# Reshaping a minibinder against the phosphohistidine phosphatase SixA

The target is SixA, a phosphohistidine phosphatase from an unclassified Oleiphilus bacterium. Its binding site combines a helical surface rich in charged residues with neighbouring loops that offer exposed backbone and hydrophobic side chains.

Target sequence: MIDLFLCRHGEASFDAPSDRQRPLTDAGTAKTKETILRLSKMNMSVSDIWCSDLMRAQQTAQLFSSEYSLIVEEQTFLRPDSDPERATRKLNLLRDDQTLLIVAHMPLLGELVSLLTEGHPYTSYPFQTSELVHLRGEVIASGMCDIVPV

Starting binder, 66 residues: QLFFYAAKDLSPSERREVVRMIREAKANGLLADDDDEDAGRDAYAAVARNIARFLRQKARRRRDWW

This is the structural model for those sequences.
């Protein structure tokens, strides 16, 4: 079984020069630290962290990275409006010894959960900011995953 | 045409075969992360078509047993 974690970035400020540069709020940082604590209690080793190239996702991913001493990899296919089928093709290549955490955005994350669990992107999971969703499958592929209650 | 099958809707034998097909495709490099996105999309679509064909044949056989 392969474990995949999906996290929506923390609450971000609109006081920024552009959408791309919106930073986390103090509340978003605090809520993300609560999410990190919950993940640490699940007795699983996260081996890889991917995030989008937007500041709020980078900052959220950096909080996880600091806690687990991991390197964050930025991926352009994790932008808010990216095609979830492209992300799925990348995820098809996960090794059995990888436990990946993705930090990204709505609508992409909601569509990705639907695609991986239902085989289509149309029933979007309604991520809250800093929310962690745990998926598990024998393979990470369209329709082949289940949501694991956290 | 989009393929709408989920593991929760498959029989245990169908699920095992779909997992086997995906693992075989991965082992044979048919799901490789290619710098050419068009080539990667085409290879993925071929695997998806084979899975869809298998599942349609199984669904037809289940209907024929009635």
């Amino acid at each position: 079984m392969i474990d995949l974690f999906l996290c929506r970035h923390g609450e971000a400020s609109f006081d920024a020069p552009s959408d791309r540069q919106r930073p986390l709020t103090d509340a978003g940082t605090a809520k993300t630290k609560e999410t990190i604590l919950r993940l640490s209690k699940m007795n699983m080793s996260v081996s890889d962290i991917w995030c989008s190239d937007l500041m709020r996702a980078q900052q959220t991913a950096q909080l996880f990275s600091s806690e687990y001493s991991l390197i964050v990899e930025e991926q352009t296919f994790l932008r808010p409006d990216s095609d979830p089928e492209r992300a799925t093709r990348k995820l098809n290549l996960l090794r059995d010894d990888q436990t990946l955490l993705i930090v990204a955005h709505m609508p992409l994350l909601g569509e990705l959960v639907s695609l991986l669990t239902e085989g289509h992107p149309y029933t979007s999971y309604p991520f809250q900011t800093s929310e962690l969703v745990h998926l598990r499958g024998e393979v990470i592929a369209s329709g082949m995953c289940d949501i694991v209650p956290v | 045409q989009l393929f709408f099958y989920a593991a929760k809707d498959l029989s245990p034998s169908e699920r095992r075969e779909v997992v086997r097909m995906i693992r075989e495709a991965k082992a044979n490099g048919l799901l490789a992360d290619d710098d050419d996105e068009d080539a990667g999309r085409d290879a993925y679509a071929a695997v998806a078509r084979n899975i869809a064909r298998f599942l349609r044949q199984k669904a037809r056989r289940r209907r024929d047993w009635w």

All structures here are computed rather than measured, and the effect of each substitution is inferred from those models. Each mutant is made from, and compared with, the best sequence so far, called the working design.

## 1. F4N and V19M

The binder's Phe4, in its opening loop, rests against target Gly119, His120 and Tyr122, while Val19 in its first helix touches target Glu138. This mutant's predicted engagement with the target fades sharply. No reliable bound arrangement emerges, so neither substitution can be singled out. Both are dropped.

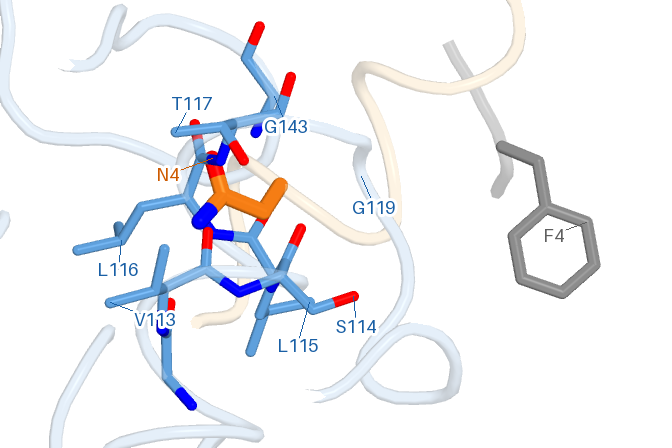
F4N overlaid on the earlier pose near target Thr117 and Gly119, with the old side chain gray, the new one orange and target residues blue. Here and below, any dashes link polar atoms that lie close in one sampled model; only those that persist from model to model count as bonds in the text.

## 2. Y5F

Binder loop residue Tyr5 only grazes target Glu118, Gly119, Ser142 and Gly143. Should Y5F be adopted, the target is expected to be held about equally tightly. Phe5 settles against target Met144, while two packing contacts elsewhere lapse. The hydroxyl appears dispensable, but Tyr5 stays.

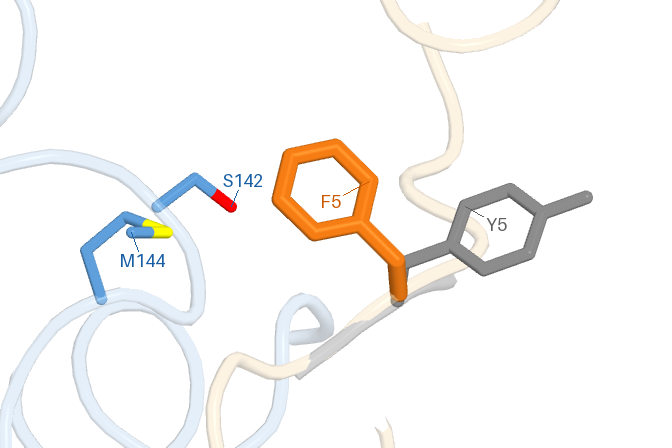
Y5F beside target Ser142 and Met144.

## 3. A6S

Next along the loop, Ala6 lies against target Glu118. Predicted binding after A6S is on par with that of the working design. Serine keeps that contact and hydrogen-bonds to the backbone of target Thr117, perhaps only repaying the cost of taking its hydroxyl out of water. Ala6 remains.

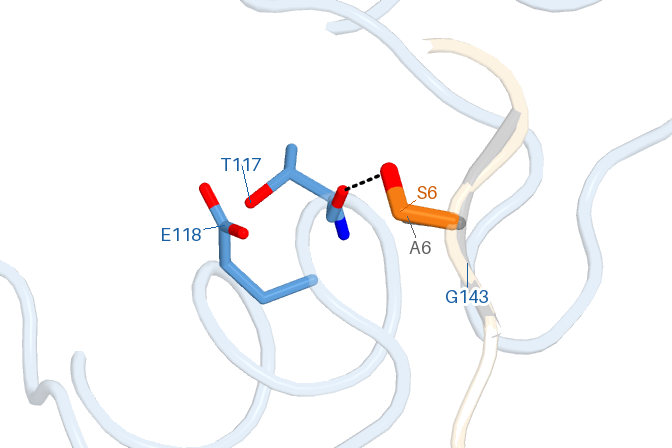
A6S with target Thr117, Glu118 and Gly143.

## 4. F4E and K26L

Phe4 again gives up its ring, and Lys26 in the first helix, which touches target Leu93 and hydrogen-bonds to the backbone of Leu94, becomes leucine. Modelled engagement falls steeply, with no dependable placement of the binder. A negative charge near target Glu118 could be unfavorable, but the pairing leaves the cause open. Neither is kept.

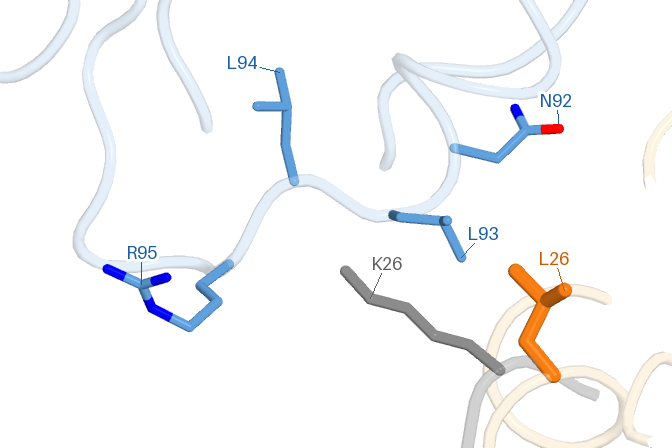
K26L overlaid on the earlier pose beside target Leu93 and Leu94.

## 5. E37Q

Glu37, in the binder's second helix, forms salt bridges with target Arg86 and Arg89. With E37Q, the predicted hold on the target is about the same. Gln37 makes no lasting contact, but binder Asp35 now pairs with Arg86, which may compensate. Glu37 is retained.

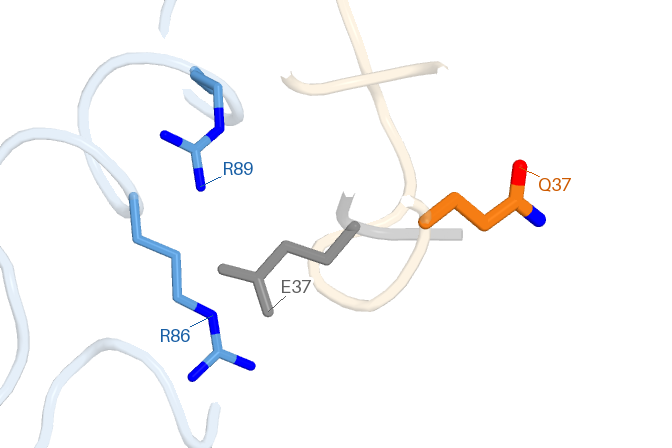
E37Q facing target Arg86 and Arg89.

## 6. F3M and K26H

Binder loop residue Phe3 has no stable contact with the target, whereas Lys26 reaches target Leu93 and Leu94. Computed binding after both substitutions is far worse than that of the working design. The model finds no trustworthy complex, leaving no contacts to explain the loss, and both are discarded.

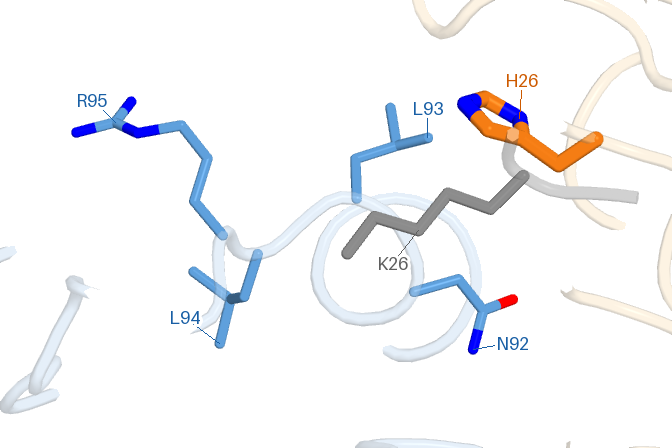
K26H superimposed on the earlier pose near target Leu93 and Leu94.

## 7. A48Q

Ala48 sits in the second helix without steadily touching the target. The A48Q mutant's predicted engagement intensifies, and it becomes the working design.

Gln48 makes no steady contact either. Elsewhere, binder Leu31 meets target Asn92 and binder Tyr44 meets Glu85, while Arg15 loses its salt bridge to target Glu138 and Arg41 stops leaning on target Arg89. The benefit seems indirect, perhaps a shift in how the helix sits.

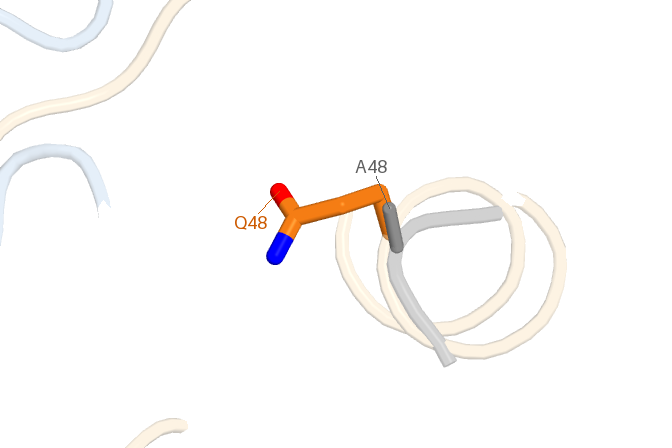
A48Q, with no target residue close enough to draw.

## 8. V19L

Val19 lies against target Glu138, and leucine adds one carbon. Should V19L be adopted, the target is expected to be held much more weakly.

Leu19 touches more of the target, adding Val139 and Met144. However, binder Tyr5 loses its contact with Met144, and Arg23 trades its hydrogen bond to the Glu138 backbone for a salt bridge. The longer side chain probably disturbs its neighbours' fit, so Val19 stays.

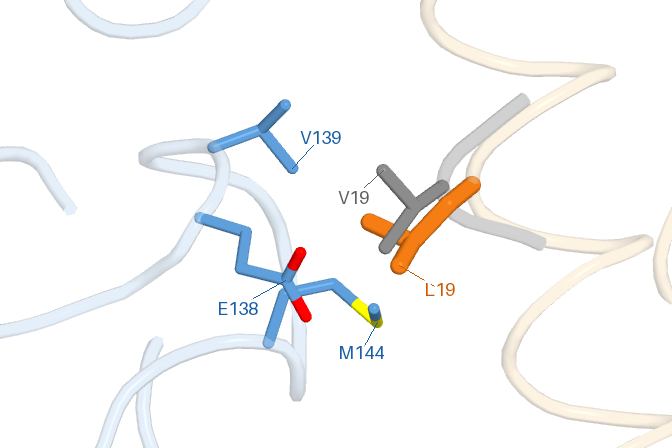
V19L among target Glu138, Val139 and Met144.

## 9. V18M and I22L

On the same helix, Val18 contacts target Met144, and Ile22 contacts Val139 and Ala141. Predicted binding after this pair is far below that of the working design.

Both replacements keep those partners, Leu22 also reaches Met144, and binder Tyr5 gains a hydrogen bond to the target's Ser142 backbone. Yet the second helix loses contacts with target Glu85, Arg86 and Arg89. Repacking one helix may pull the other out of position. Both substitutions are set aside.

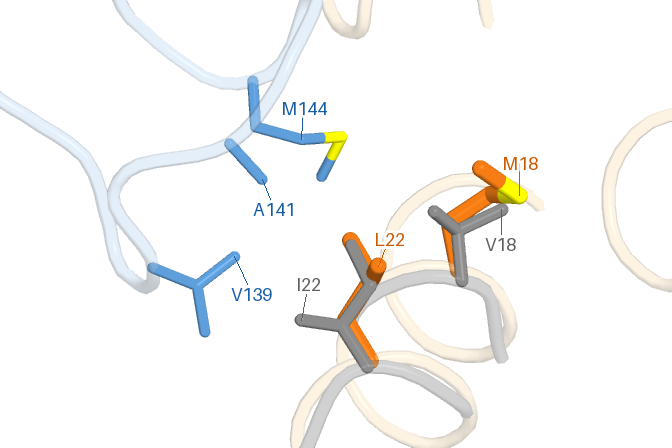
V18M and I22L against target Val139, Ala141 and Met144.

## 10. F4T and A32F

Phe4 spans target Gly119, His120 and Tyr122, and Ala32, in the loop between the binder's helices, brushes target Leu93. Modelled engagement remains roughly steady. Thr4 touches only Gly119, Phe32 still merely skims Leu93, and the Arg15 salt bridge returns. A ring at position 4 seems unnecessary in this combination, which is not carried forward.

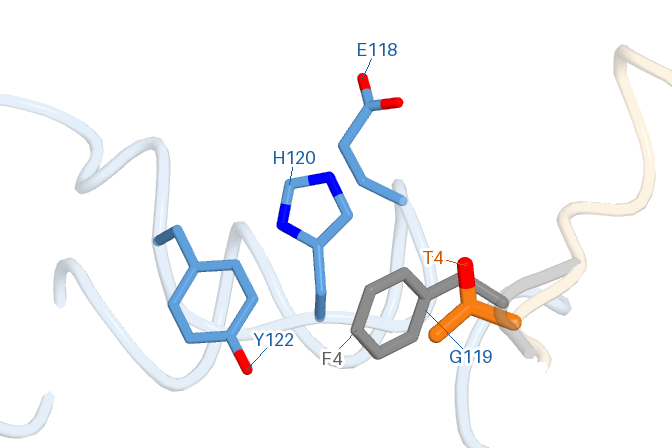
F4T near target Gly119, His120 and Tyr122.

## 11. A6L

In the working design, Ala6 nestles against target Glu118 and Gly143. With A6L, the predicted grip is much weaker. Leucine keeps both partners, but binder Phe4 loses target Tyr122 and binder Tyr44 loses Glu85. Since serine is tolerated here, bulk is the likely problem. Ala6 is kept.

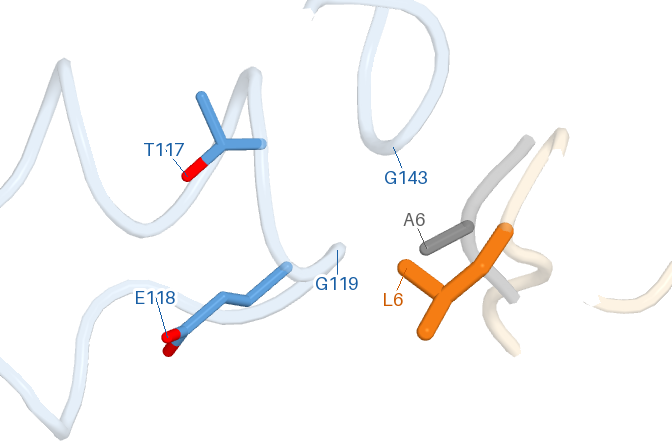
A6L beside target Glu118 and Gly143.

## 12. D34E

Asp34, in the loop between the helices, makes only glancing contact with target Lys90. Computed binding after D34E roughly matches that of the working design. Glutamate carries the same charge and comes into no firmer contact, so its extra reach appears to add nothing. Asp34 stays.

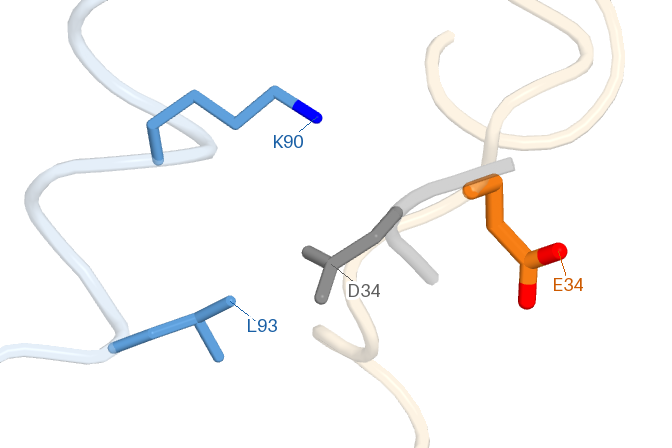
D34E near target Lys90 and Leu93.

## 13. F4H and K26V

Phe4 covers target Gly119, His120 and Tyr122, while Lys26 touches Leu93 and bonds to the Leu94 backbone. This mutant's engagement is predicted to intensify, and it becomes the working design, with Gln48 retained.

His4 gives up Tyr122 but stays against Gly119 and His120, adding a hydrogen bond to the Gly119 backbone. Val26 keeps the Leu93 contact without lysine's hydrogen bond. A polar ring plausibly suits exposed backbone, and valine a hydrophobic neighbour, but their contributions cannot be separated.

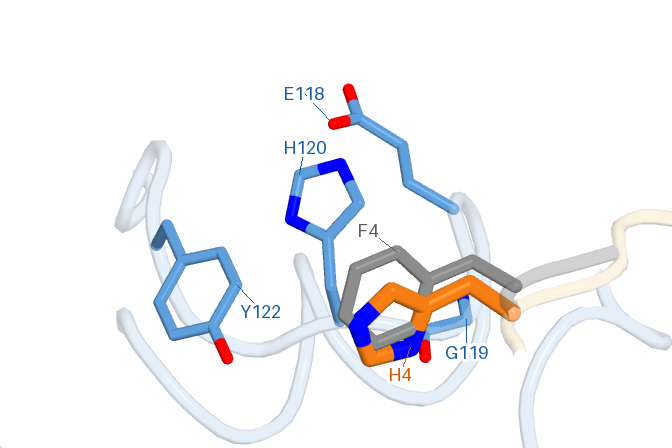
F4H with target Gly119, His120 and Tyr122.

## 14. K8R

Binder loop residue Lys8 pairs with target Glu118 in the starting design but has no steady partner by now. Should K8R be adopted, the target is expected to be held about as tightly. Arg8 hydrogen-bonds to the target's Thr117 backbone, a bond perhaps too exposed to add much. Lys8 remains.

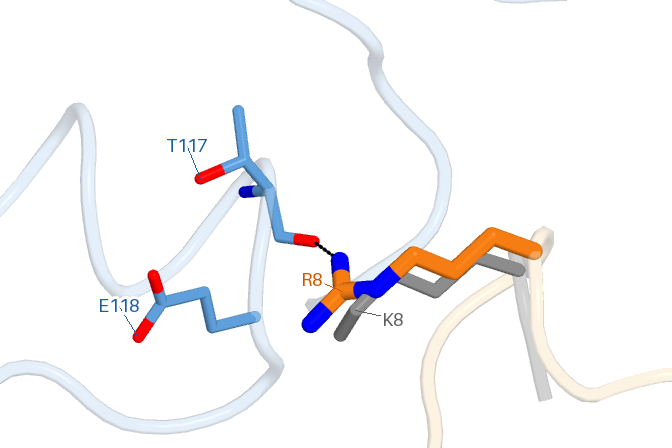
K8R near target Thr117 and Glu118.

## 15. P12K

Pro12, near the start of the first helix, has no regular contact with the target. Predicted binding after P12K is level with that of the working design. Lysine finds no partner either, as expected for a position away from the interface. Pro12 is left in place.

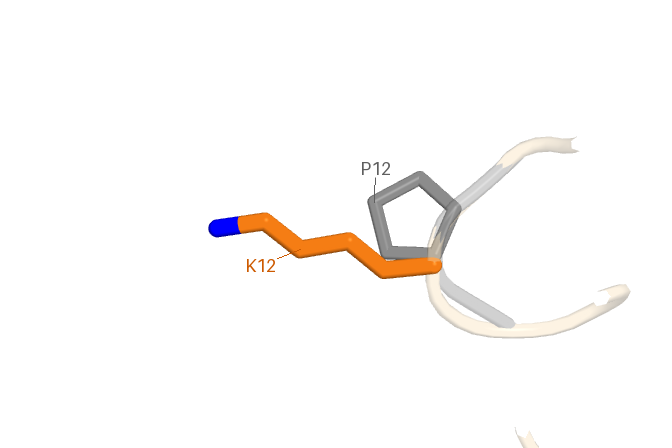
P12K, with no target residue within drawing range.

## 16. R15L

In the working design, Arg15 of the first helix forms a salt bridge with target Glu138. The R15L mutant's modelled engagement fades drastically, and no credible bound pose appears. Leucine cannot offset that acid's charge, a likely cause, although the bridge's absence in the A48Q model suggests it is not the whole explanation. Arg15 stays.

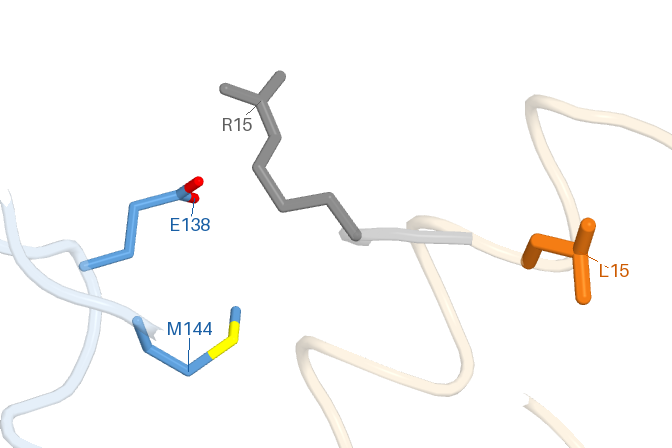
R15L overlaid on the earlier pose beside target Glu138 and Met144.

## 17. A6V and A7F

Ala6 touches target Glu118 and Gly143, while Ala7 lies against Met144 and makes a backbone-to-backbone hydrogen bond with Gly143. With both substitutions, the predicted hold is far weaker, and the binder cannot be placed reliably. Larger side chains may keep the backbones apart, consistent with A6L, though either substitution could be responsible. Neither is adopted.

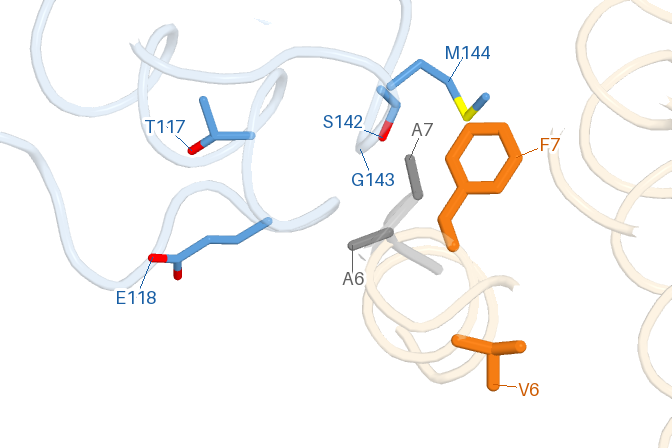
A6V and A7F superimposed on the earlier pose near target Glu118, Gly143 and Met144.

## The final design and what SixA asks of a binder

The best design is mutant 13, carrying F4H, K26V and A48Q. It is predicted to bind far better than the starting binder, with a confidently modelled interface.

Final sequence: QLFHYAAKDLSPSERREVVRMIREAVANGLLADDDDEDAGRDAYAAVQRNIARFLRQKARRRRDWW

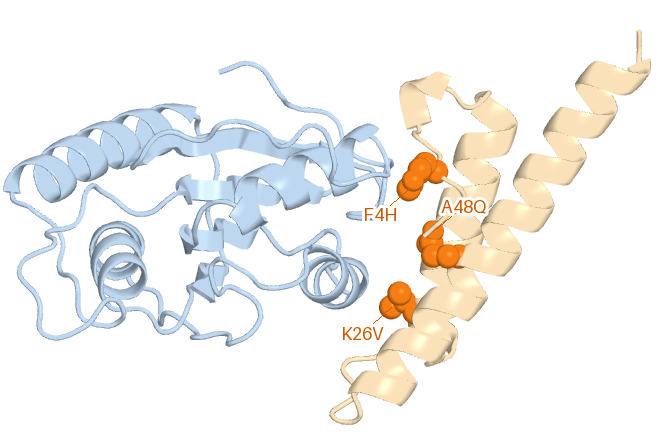
The final complex, with the target pale blue, the binder pale orange and the side chains that differ from the start as orange spheres.

The predictions favor an opening loop that lies close to the target's backbone. Binder position 6 wants a small side chain, and Ala7 supplies the backbone bond to target Gly143. Either tyrosine or phenylalanine serves at position 5, beside target Met144. Histidine at position 4 is favored together with valine at 26, which rests on target Leu93.

On the first helix, the models favor Arg15 opposite target Glu138, Arg23 bonded to that residue's backbone, and branched, compact Val18, Val19 and Ile22 against the Glu138, Val139 and Met144 patch. Further along, binder Asp33 and Glu37 complement target Lys90, Arg86 and Arg89, though Glu37 can be neutralized at little predicted cost. Tyr44 lies against target Glu85 and Arg89, and Gln48 helps without steady contact.

The changes to avoid are bulk at position 6, longer side chains at 19, joint repacking of 18 and 22, and a hydrophobic replacement for Arg15. On this target, an extra contact often brings no predicted gain, and preserving the fit of the loop and both helices appears to matter more.